User: An aspartate in an acidic loop of my target, a PaaI family thioesterase from Ignisphaera, faces a 68-residue minibinder. How do the two proteins meet?

Target: MSFTLSTLPPSLTEVFKIRGVKINESRSCTTLTIEFSPEMLDDYGYIHGSIISTLNIIGAESAARFNIRDGEVLIVVNANLNFIKQPEVFDDLEVESCIVTRTDRLILVSTVIRCGESDIGRGSVLFVIEKIE

Starting binder: SKEEKREILTISRYIIFELVKNGDEEGLKKFEDYLKKELGVDVKLELDEDGKKIKAESIRQLAKEVLQ

Here is the predicted structure of the unmutated complex.
């Protein structure tokens, strides 16, 4: 399956301005680049934890979707996130997501979220693979 | 009011990020002067070592000065 912006949920792509997608097939990774917006900041100038949490899941889904077939859907059943730090410089956000393991029913994805060159979050997402009838 | 201060902060952030995005260092300096002179907000809008990205501390100082 070829990954394109059309494989992301429309409501999420309307919230984030995705500037680029990179696919590393040999490592089973995707990298999404999101344009930074000041709306991502709380009142005190920190990136909202909800932004980082959403990137964890969106990024993981992009990697997992590269590895499923037509008629299959992904359901998030677990997500873990370590909020490493806040950036010292604001720049576009990246989430790099790599398949850790896949079974018949499950896909585990690891993520690294960056602002510019700074790692600001690190996580994992577990998906169940379900069939559409 | 608190709501007015949040509006000032929101608008200021959009202006700052647009100026930085466009590489408009002269505009950024003028806006820094405007904040000080017209709004009493004394903040330094500092870019990173490459001169391309806004330092987060400048944005956090802006919030502190506007919301106090």
């Amino acid at each position: 399956m070829s990954f394109t912006l059309s494989t992301l949920p429309p409501s999420l792509t309307e919230v984030f301005k995705i500037r680029g997608v990179k696919i590393n097939e040999s490592r089973s990774c995707t990298t999404l680049t999101i344009e930074f917006s000041p709306e991502m900041l709380d009142d005190y100038g920190y990136i909202h934890g909800s932004i980082i949490s959403t990137l964890n899941i969106i990024g993981a889904e992009s990697a997992a979707r590269f590895n499923i077939r037509d008629g299959e859907v992904l359901i998030v059943v677990n997500a873990n996130l370590n909020f490493i730090k806040q950036p010292e410089v604001f720049d576009d956000l990246e989430v790099e997501s790599c398949i850790v393991t896949r079974t018949d029913r499950l896909i585990l994805v690891s993520t690294v979220i960056r602002c510019g060159e700074s790692d600001i979050g690190r996580g994992s997402v577990l998906f169940v693979i379900e069939k559409i009838e | 009011s608190k709501e007015e201060k949040r509006e000032i902060l929101t608008i200021s952030r959009y202006i700052i990020f647009e100026l930085v995005k466009n590489g408009d260092e002269e505009g950024l300096k003028k806006f820094e002067d405007y904040l000080k002179k017209e709004l009493g907000v004394d903040v330094k809008l500092e870019l990173d070592e490459d001169g391309k990205k806004i330092k987060a501390e400048s944005i956090r100082q802006l919030a502190k000065e506007v919301l106090q």

Expert: That aspartate is target D43, which forms a salt bridge with binder R6. The binder's first helix also lies against target F36, P38, E39 and L41, while a loop and its third helix cover target Y44 to Y46 and P87 to D91. All structures and binding effects here are computed, and none is measured. Each mutant is built on and compared with the reference, the best design so far.

User: What do Y14K and K53R do in the binder?

Expert: Predicted binding is improved, and this mutant becomes the reference. R53 keeps the lysine's contacts with target V89 and D91 and adds a salt bridge to E117, plausibly because its broad guanidinium can serve both acids. K14 only grazes target P38 and E39, giving up the tyrosine's hydrogen bond to E39.

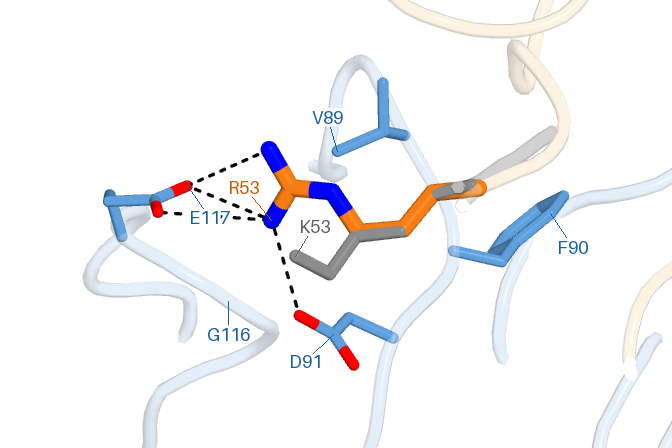
K53R near target V89, D91 and E117, with the old side chain gray, the new one orange and target residues blue. The close-ups each come from a single predicted structure, whose polar contacts are dashed; the discussion ignores those that don't recur across predictions.

User: And K14Y, L39F and R53K?

Expert: Predicted affinity decreases, so the reference stays. Y14 regains its hydrogen bond to target E39, but K53 loses target E117. Binder position 39 has no lasting target contact either way.

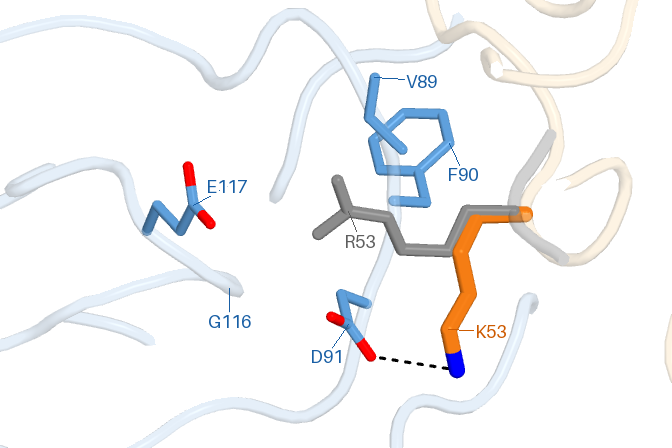
R53K beside target D91 and E117.

User: What about T10S, I15T and A63S?

Expert: This mutant is predicted to bind more tightly and becomes the reference. S63 still rests against target Y44, and its hydroxyl adds a hydrogen bond to the D43 backbone, which alanine's methyl cannot offer. That may explain the gain, though it is not isolated from positions 10 and 15, which lack steady target contacts. Binder F17 loses touch with target L41.

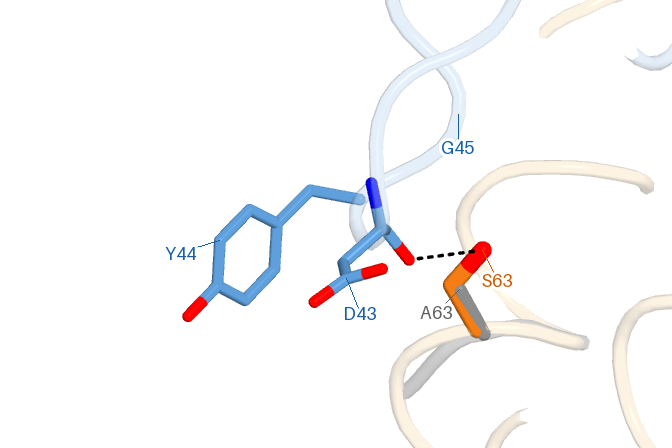
A63S beside target D43 and Y44.

User: How do R13F and I59V fare?

Expert: Predicted binding is essentially unchanged, and neither is kept. F13 retains the arginine's contact with target L41 but loses its hydrogen bonds to the D42 and D43 backbone. New contacts from binder L9 to target D43 and binder F17 to target L41 may compensate. V59 meets target F90 as isoleucine does.

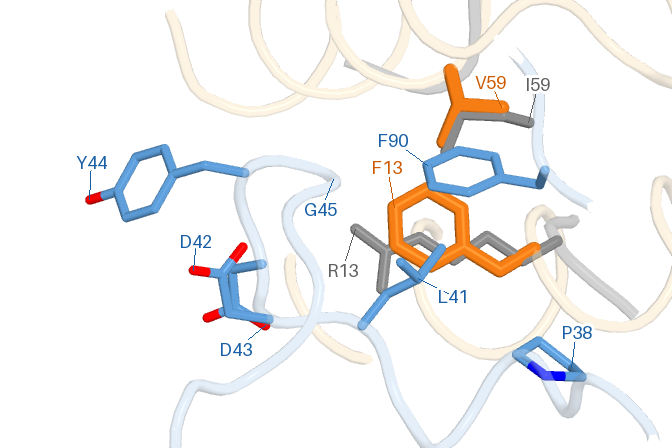
R13F and I59V with target L41, D42, D43 and F90.

User: And R13Q, D48L and R53N?

Expert: Predicted affinity is much lower, and no reliable binding mode emerges, so the new contacts are unknown. Shorter, neutral side chains probably cannot replace R13's backbone hydrogen bonds and R53's salt bridges together. Binder D48 only brushes target V89 in the reference.

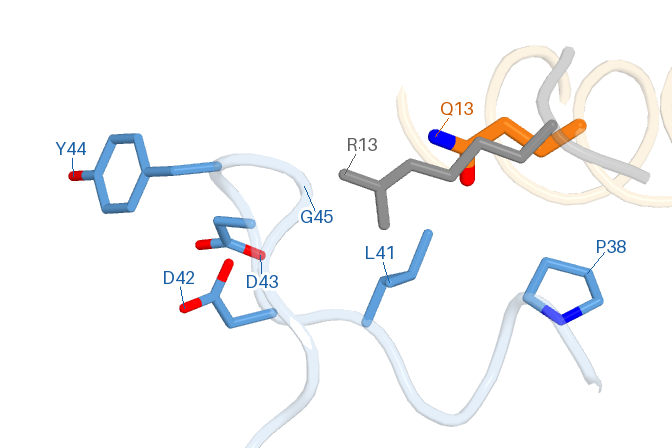
R13Q laid onto the reference pose near target L41, D42 and D43.

User: What happens with R13V, K21H and R60T?

Expert: The combination is computed to be strongly unfavorable. V13 loses the backbone hydrogen bonds, and H21 loses a salt bridge to target E35. T60 still touches target G45 and Y46 but seems too short for arginine's hydrogen bonds to the G45 and P87 backbone.

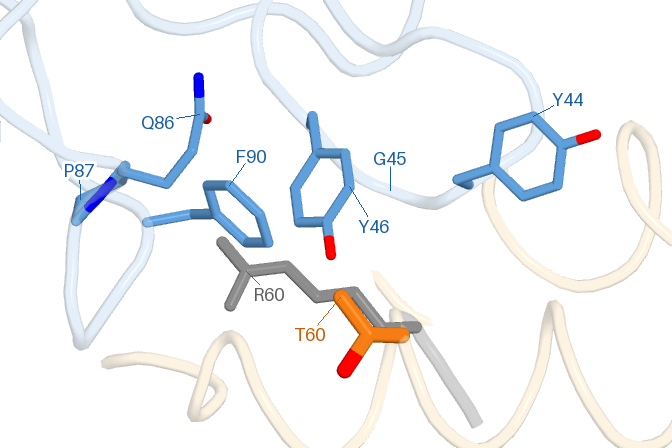
R60T near target G45, Y46 and P87.

User: R13A, R60Y and L67F?

Expert: Predicted binding is greatly reduced. Y60 keeps the hydrogen bond to target P87 but loses the one to G45. A13 gives up target L41, D42 and D43 and merely skims P38. F67 touches target D43 much as leucine does, so the lost arginines are the likelier cause.

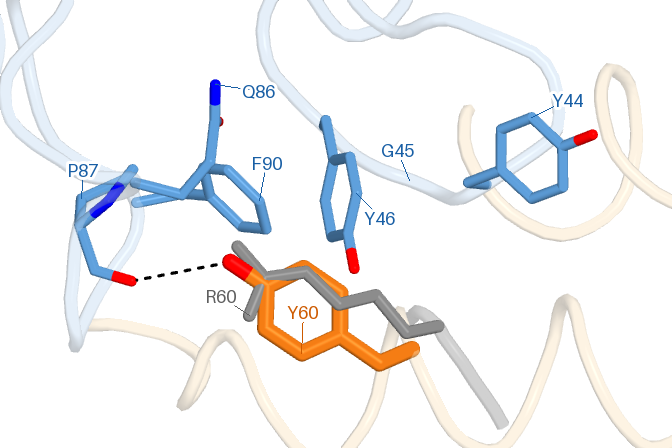
R60Y near target G45, Y46 and P87.

User: What of R13F, K14F and R53K?

Expert: The mutant is predicted to bind more weakly. In the current reference, K14 forms a salt bridge with target E39, which F14 trades for packing against P38 and E39. K53 again loses target E117. Since R13F is tolerated alongside I59V, the lost salt bridges are the more plausible explanation.

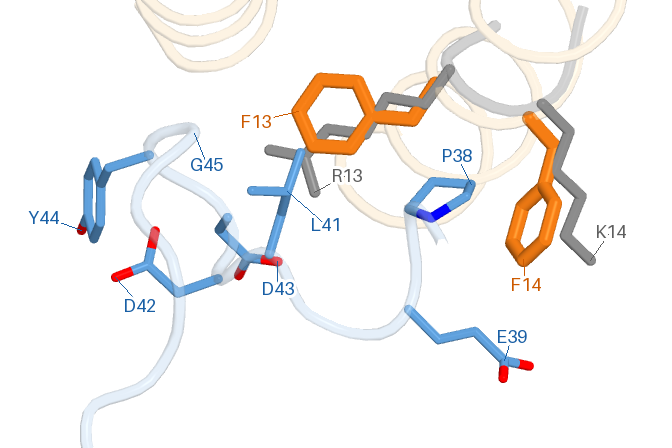
R13F and K14F with target P38, E39 and L41.

User: And R6Q, R60A and S63G?

Expert: Predicted affinity decreases sharply. Q6 turns the salt bridge with target D43 into a hydrogen bond. A60 loses target G45, Y46 and P87, while G63 loses the D43 backbone hydrogen bond and the Y44 contact. Glycine may also loosen the helix.

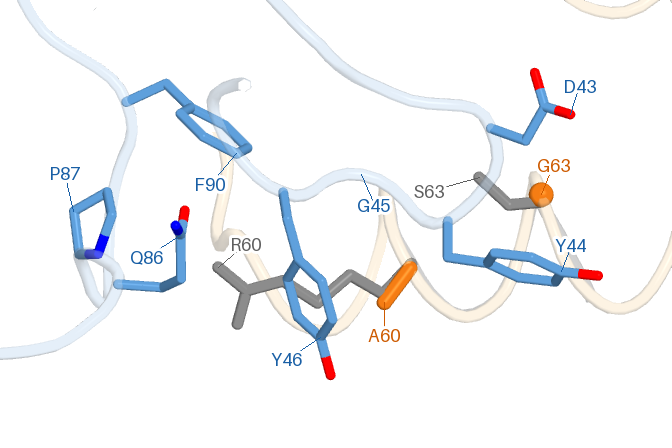
R60A and S63G with target D43, Y44, G45 and P87.

User: How about F17M, L39F and I59V?

Expert: Predicted affinity increases, making this the reference. Flexible M17 keeps the ring's contacts with target F36 and P38 but lets go of F90. V59 still meets target F90, and binder F39 has no stable target contact. The contacts do not explain the gain.

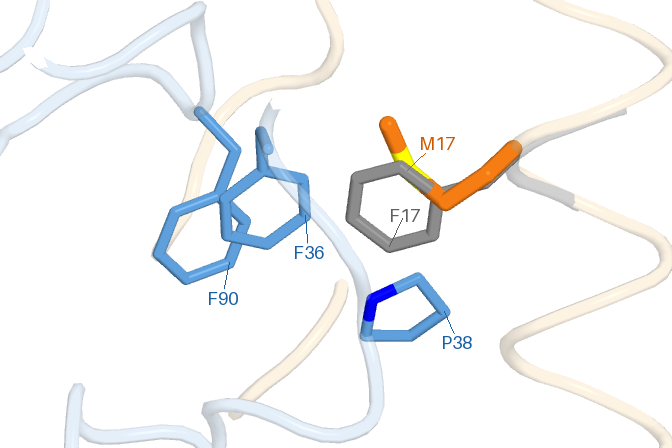
F17M near target F36, P38 and F90.

User: R13N, K55R and V59A?

Expert: Predicted binding is greatly reduced, with no dependable placement of the binder. Asparagine probably lacks R13's reach to the target D42 and D43 backbone, and alanine offers target F90 less surface than valine. Binder K55 is only lightly engaged with target E88 and V89 in the reference.

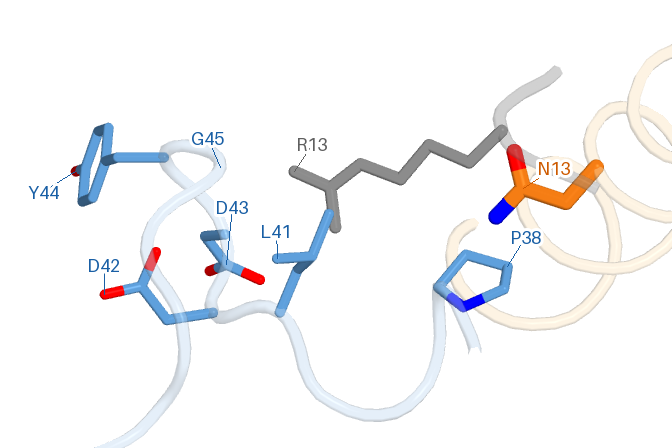
R13N laid onto the reference pose near target L41, D42 and D43.

User: What about R13E, R53H and E57P?

Expert: Predicted affinity is far lower, and the binding mode is uncertain. Glutamate would bring negative charge toward target D42 and D43, and histidine is a short, mostly neutral partner for target D91 and E117. Proline could also disturb the binder's third helix.

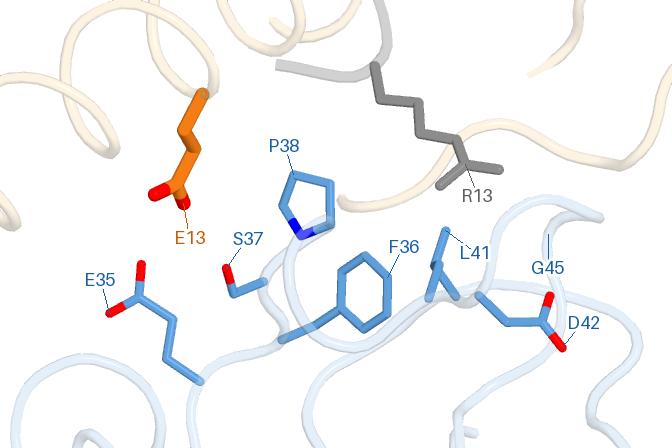
R13E laid onto the reference pose near target P38, L41 and D42.

User: And K55R with V59I?

Expert: Predicted binding is about the same, so the reference stays. R55, like lysine, only brushes target E88 and V89, and I59 meets target F90 as valine does.

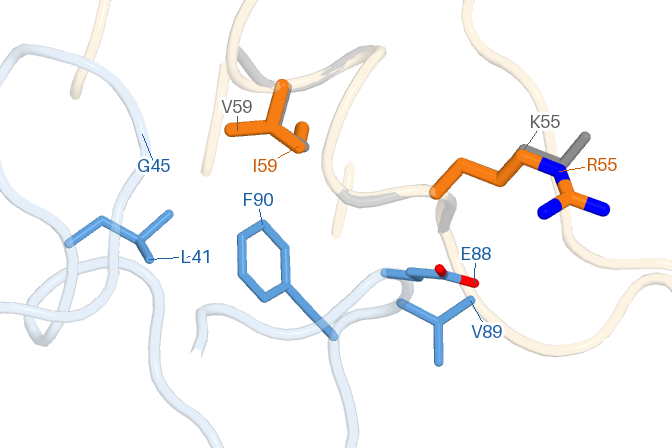
V59I and K55R with target E88, V89 and F90.

User: What do R13L, I54V and V59I do?

Expert: They are computed to be unfavorable together. L13 keeps target P38 but loses L41 and the backbone hydrogen bonds. V54 preserves both the main-chain hydrogen bond and the packing with target F90, which I59 and now M17 also touch. That makes position 13 the likeliest cause.

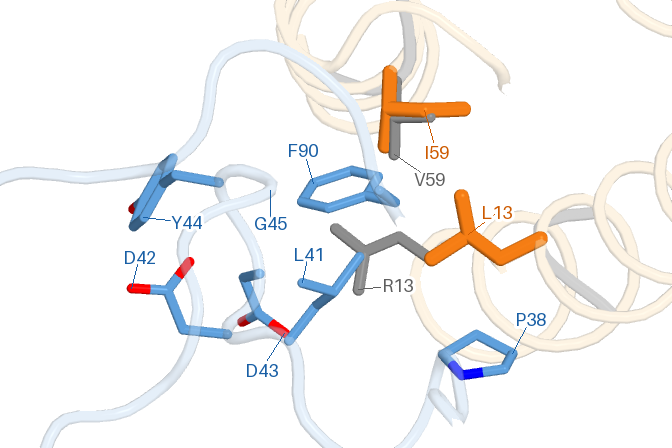
R13L and V59I with target P38, L41 and F90.

User: K55Q, V59S and L67F?

Expert: This mutant is predicted to bind much more weakly, and its placement is unreliable. Serine would put a small polar group against target F90, and phenylalanine changes the shape presented to target D43 and Y44. Neither effect can be separated from the other or from K55Q.

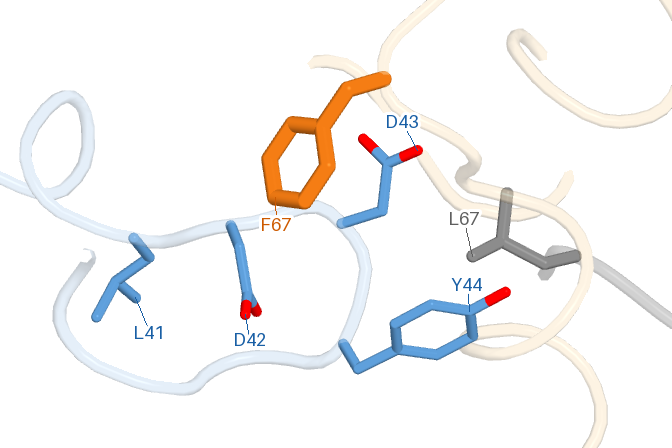
L67F laid onto the reference pose near target D43 and Y44.

User: How do R6M, K14S and S63D fare?

Expert: Predicted affinity decreases steeply, and no trustworthy complex emerges. M6 and S14 cannot form the salt bridges to target D43 and E39, while D63 would place an acid beside target D43. Each makes the binder less positive against an acidic surface.

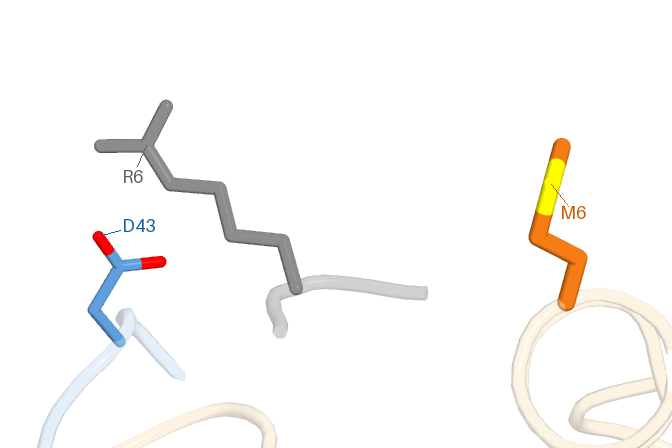
R6M laid onto the reference pose near target D43.

User: And R13E, D48E and S63V?

Expert: The set is computed to be highly unfavorable. E13 retains only target P38, and V63 touches target D43 and Y44 without a hydroxyl for the backbone hydrogen bond. Added contacts, including binder E48 with target V89 and binder K21 with target E35, apparently do not compensate.

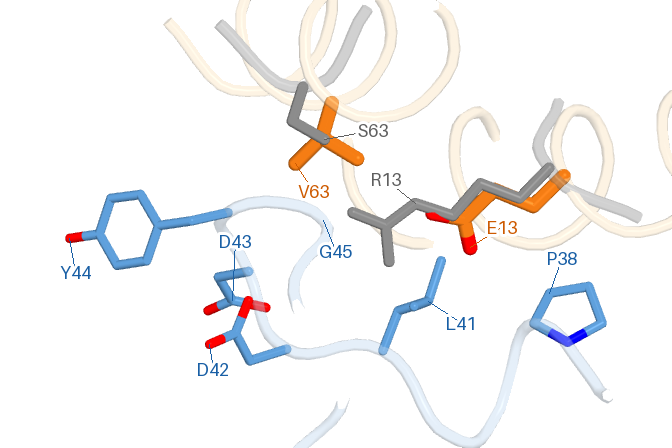
R13E and S63V with target P38, D43 and Y44.

User: What about K55P, R60E and L67I?

Expert: Predicted binding is much reduced. E60 hydrogen-bonds to target Y46 but loses the G45 and P87 backbone, whose carbonyls need a donor. I67 loses target Y44, and P55 remains peripheral. Binder I54 also loses its packing with target F90, and binder S63 its hydrogen bond to target D43.

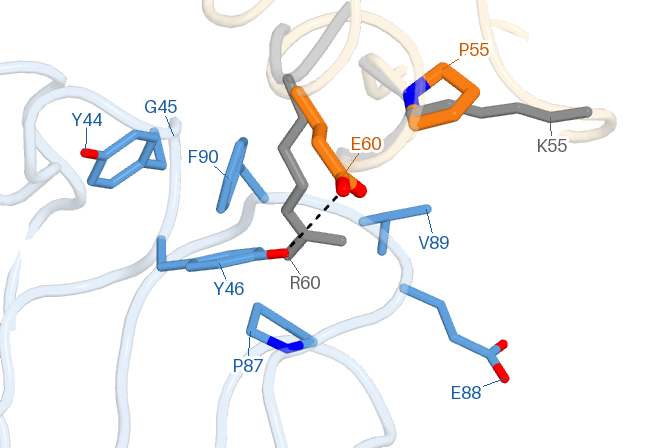
R60E and K55P with target G45, Y46, P87 and V89.

User: Which design comes out best overall?

Expert: The one carrying T10S, Y14K, I15T, F17M, L39F, K53R, I59V and A63S. Its predicted affinity is far higher than the starting binder's, and its interface is modelled with confidence.

Final binder: SKEEKREILSISRKTIMELVKNGDEEGLKKFEDYLKKEFGVDVKLELDEDGKRIKAESVRQLSKEVLQ

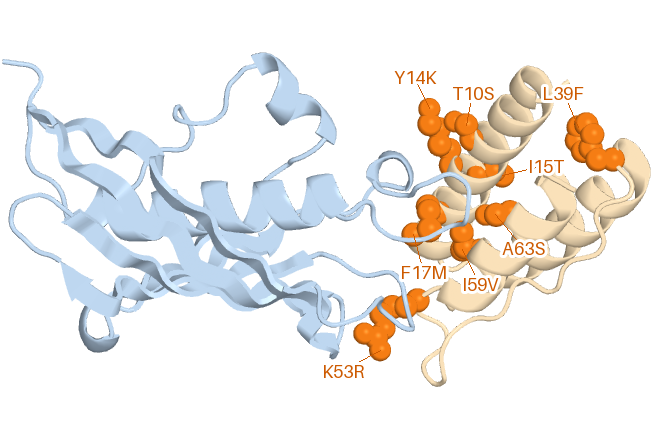
The final complex, with the target pale blue, the binder pale orange and side chains that differ from the start as orange spheres.

User: What does this target want from a binder?

Expert: The predictions favor positive side chains facing its acids: binder R6 at target D43, K14 at E39, and R53 at D91 and E117. They favor hydrogen-bond donors for its loop backbone: binder R13 for target D42 and D43, R60 for G45 and P87, and S63 for D43. Phenylalanine is the only replacement at 13 seen without a predicted loss, and every mutant lacking R60 is computed to be much worse.

Nonpolar contacts complete the interface, with binder M17 against target F36 and P38, L67 against Y44, and I54, A56 and valine or isoleucine at 59 around F90. Binder residues 54 and 56 also pair their backbones with target F90 and E88.

The predictions argue against acids at binder positions 13, 60 and 63, short side chains in place of the interface arginines, and alanine or serine at 59. These substitutions all come in combinations, so their individual roles remain inferences.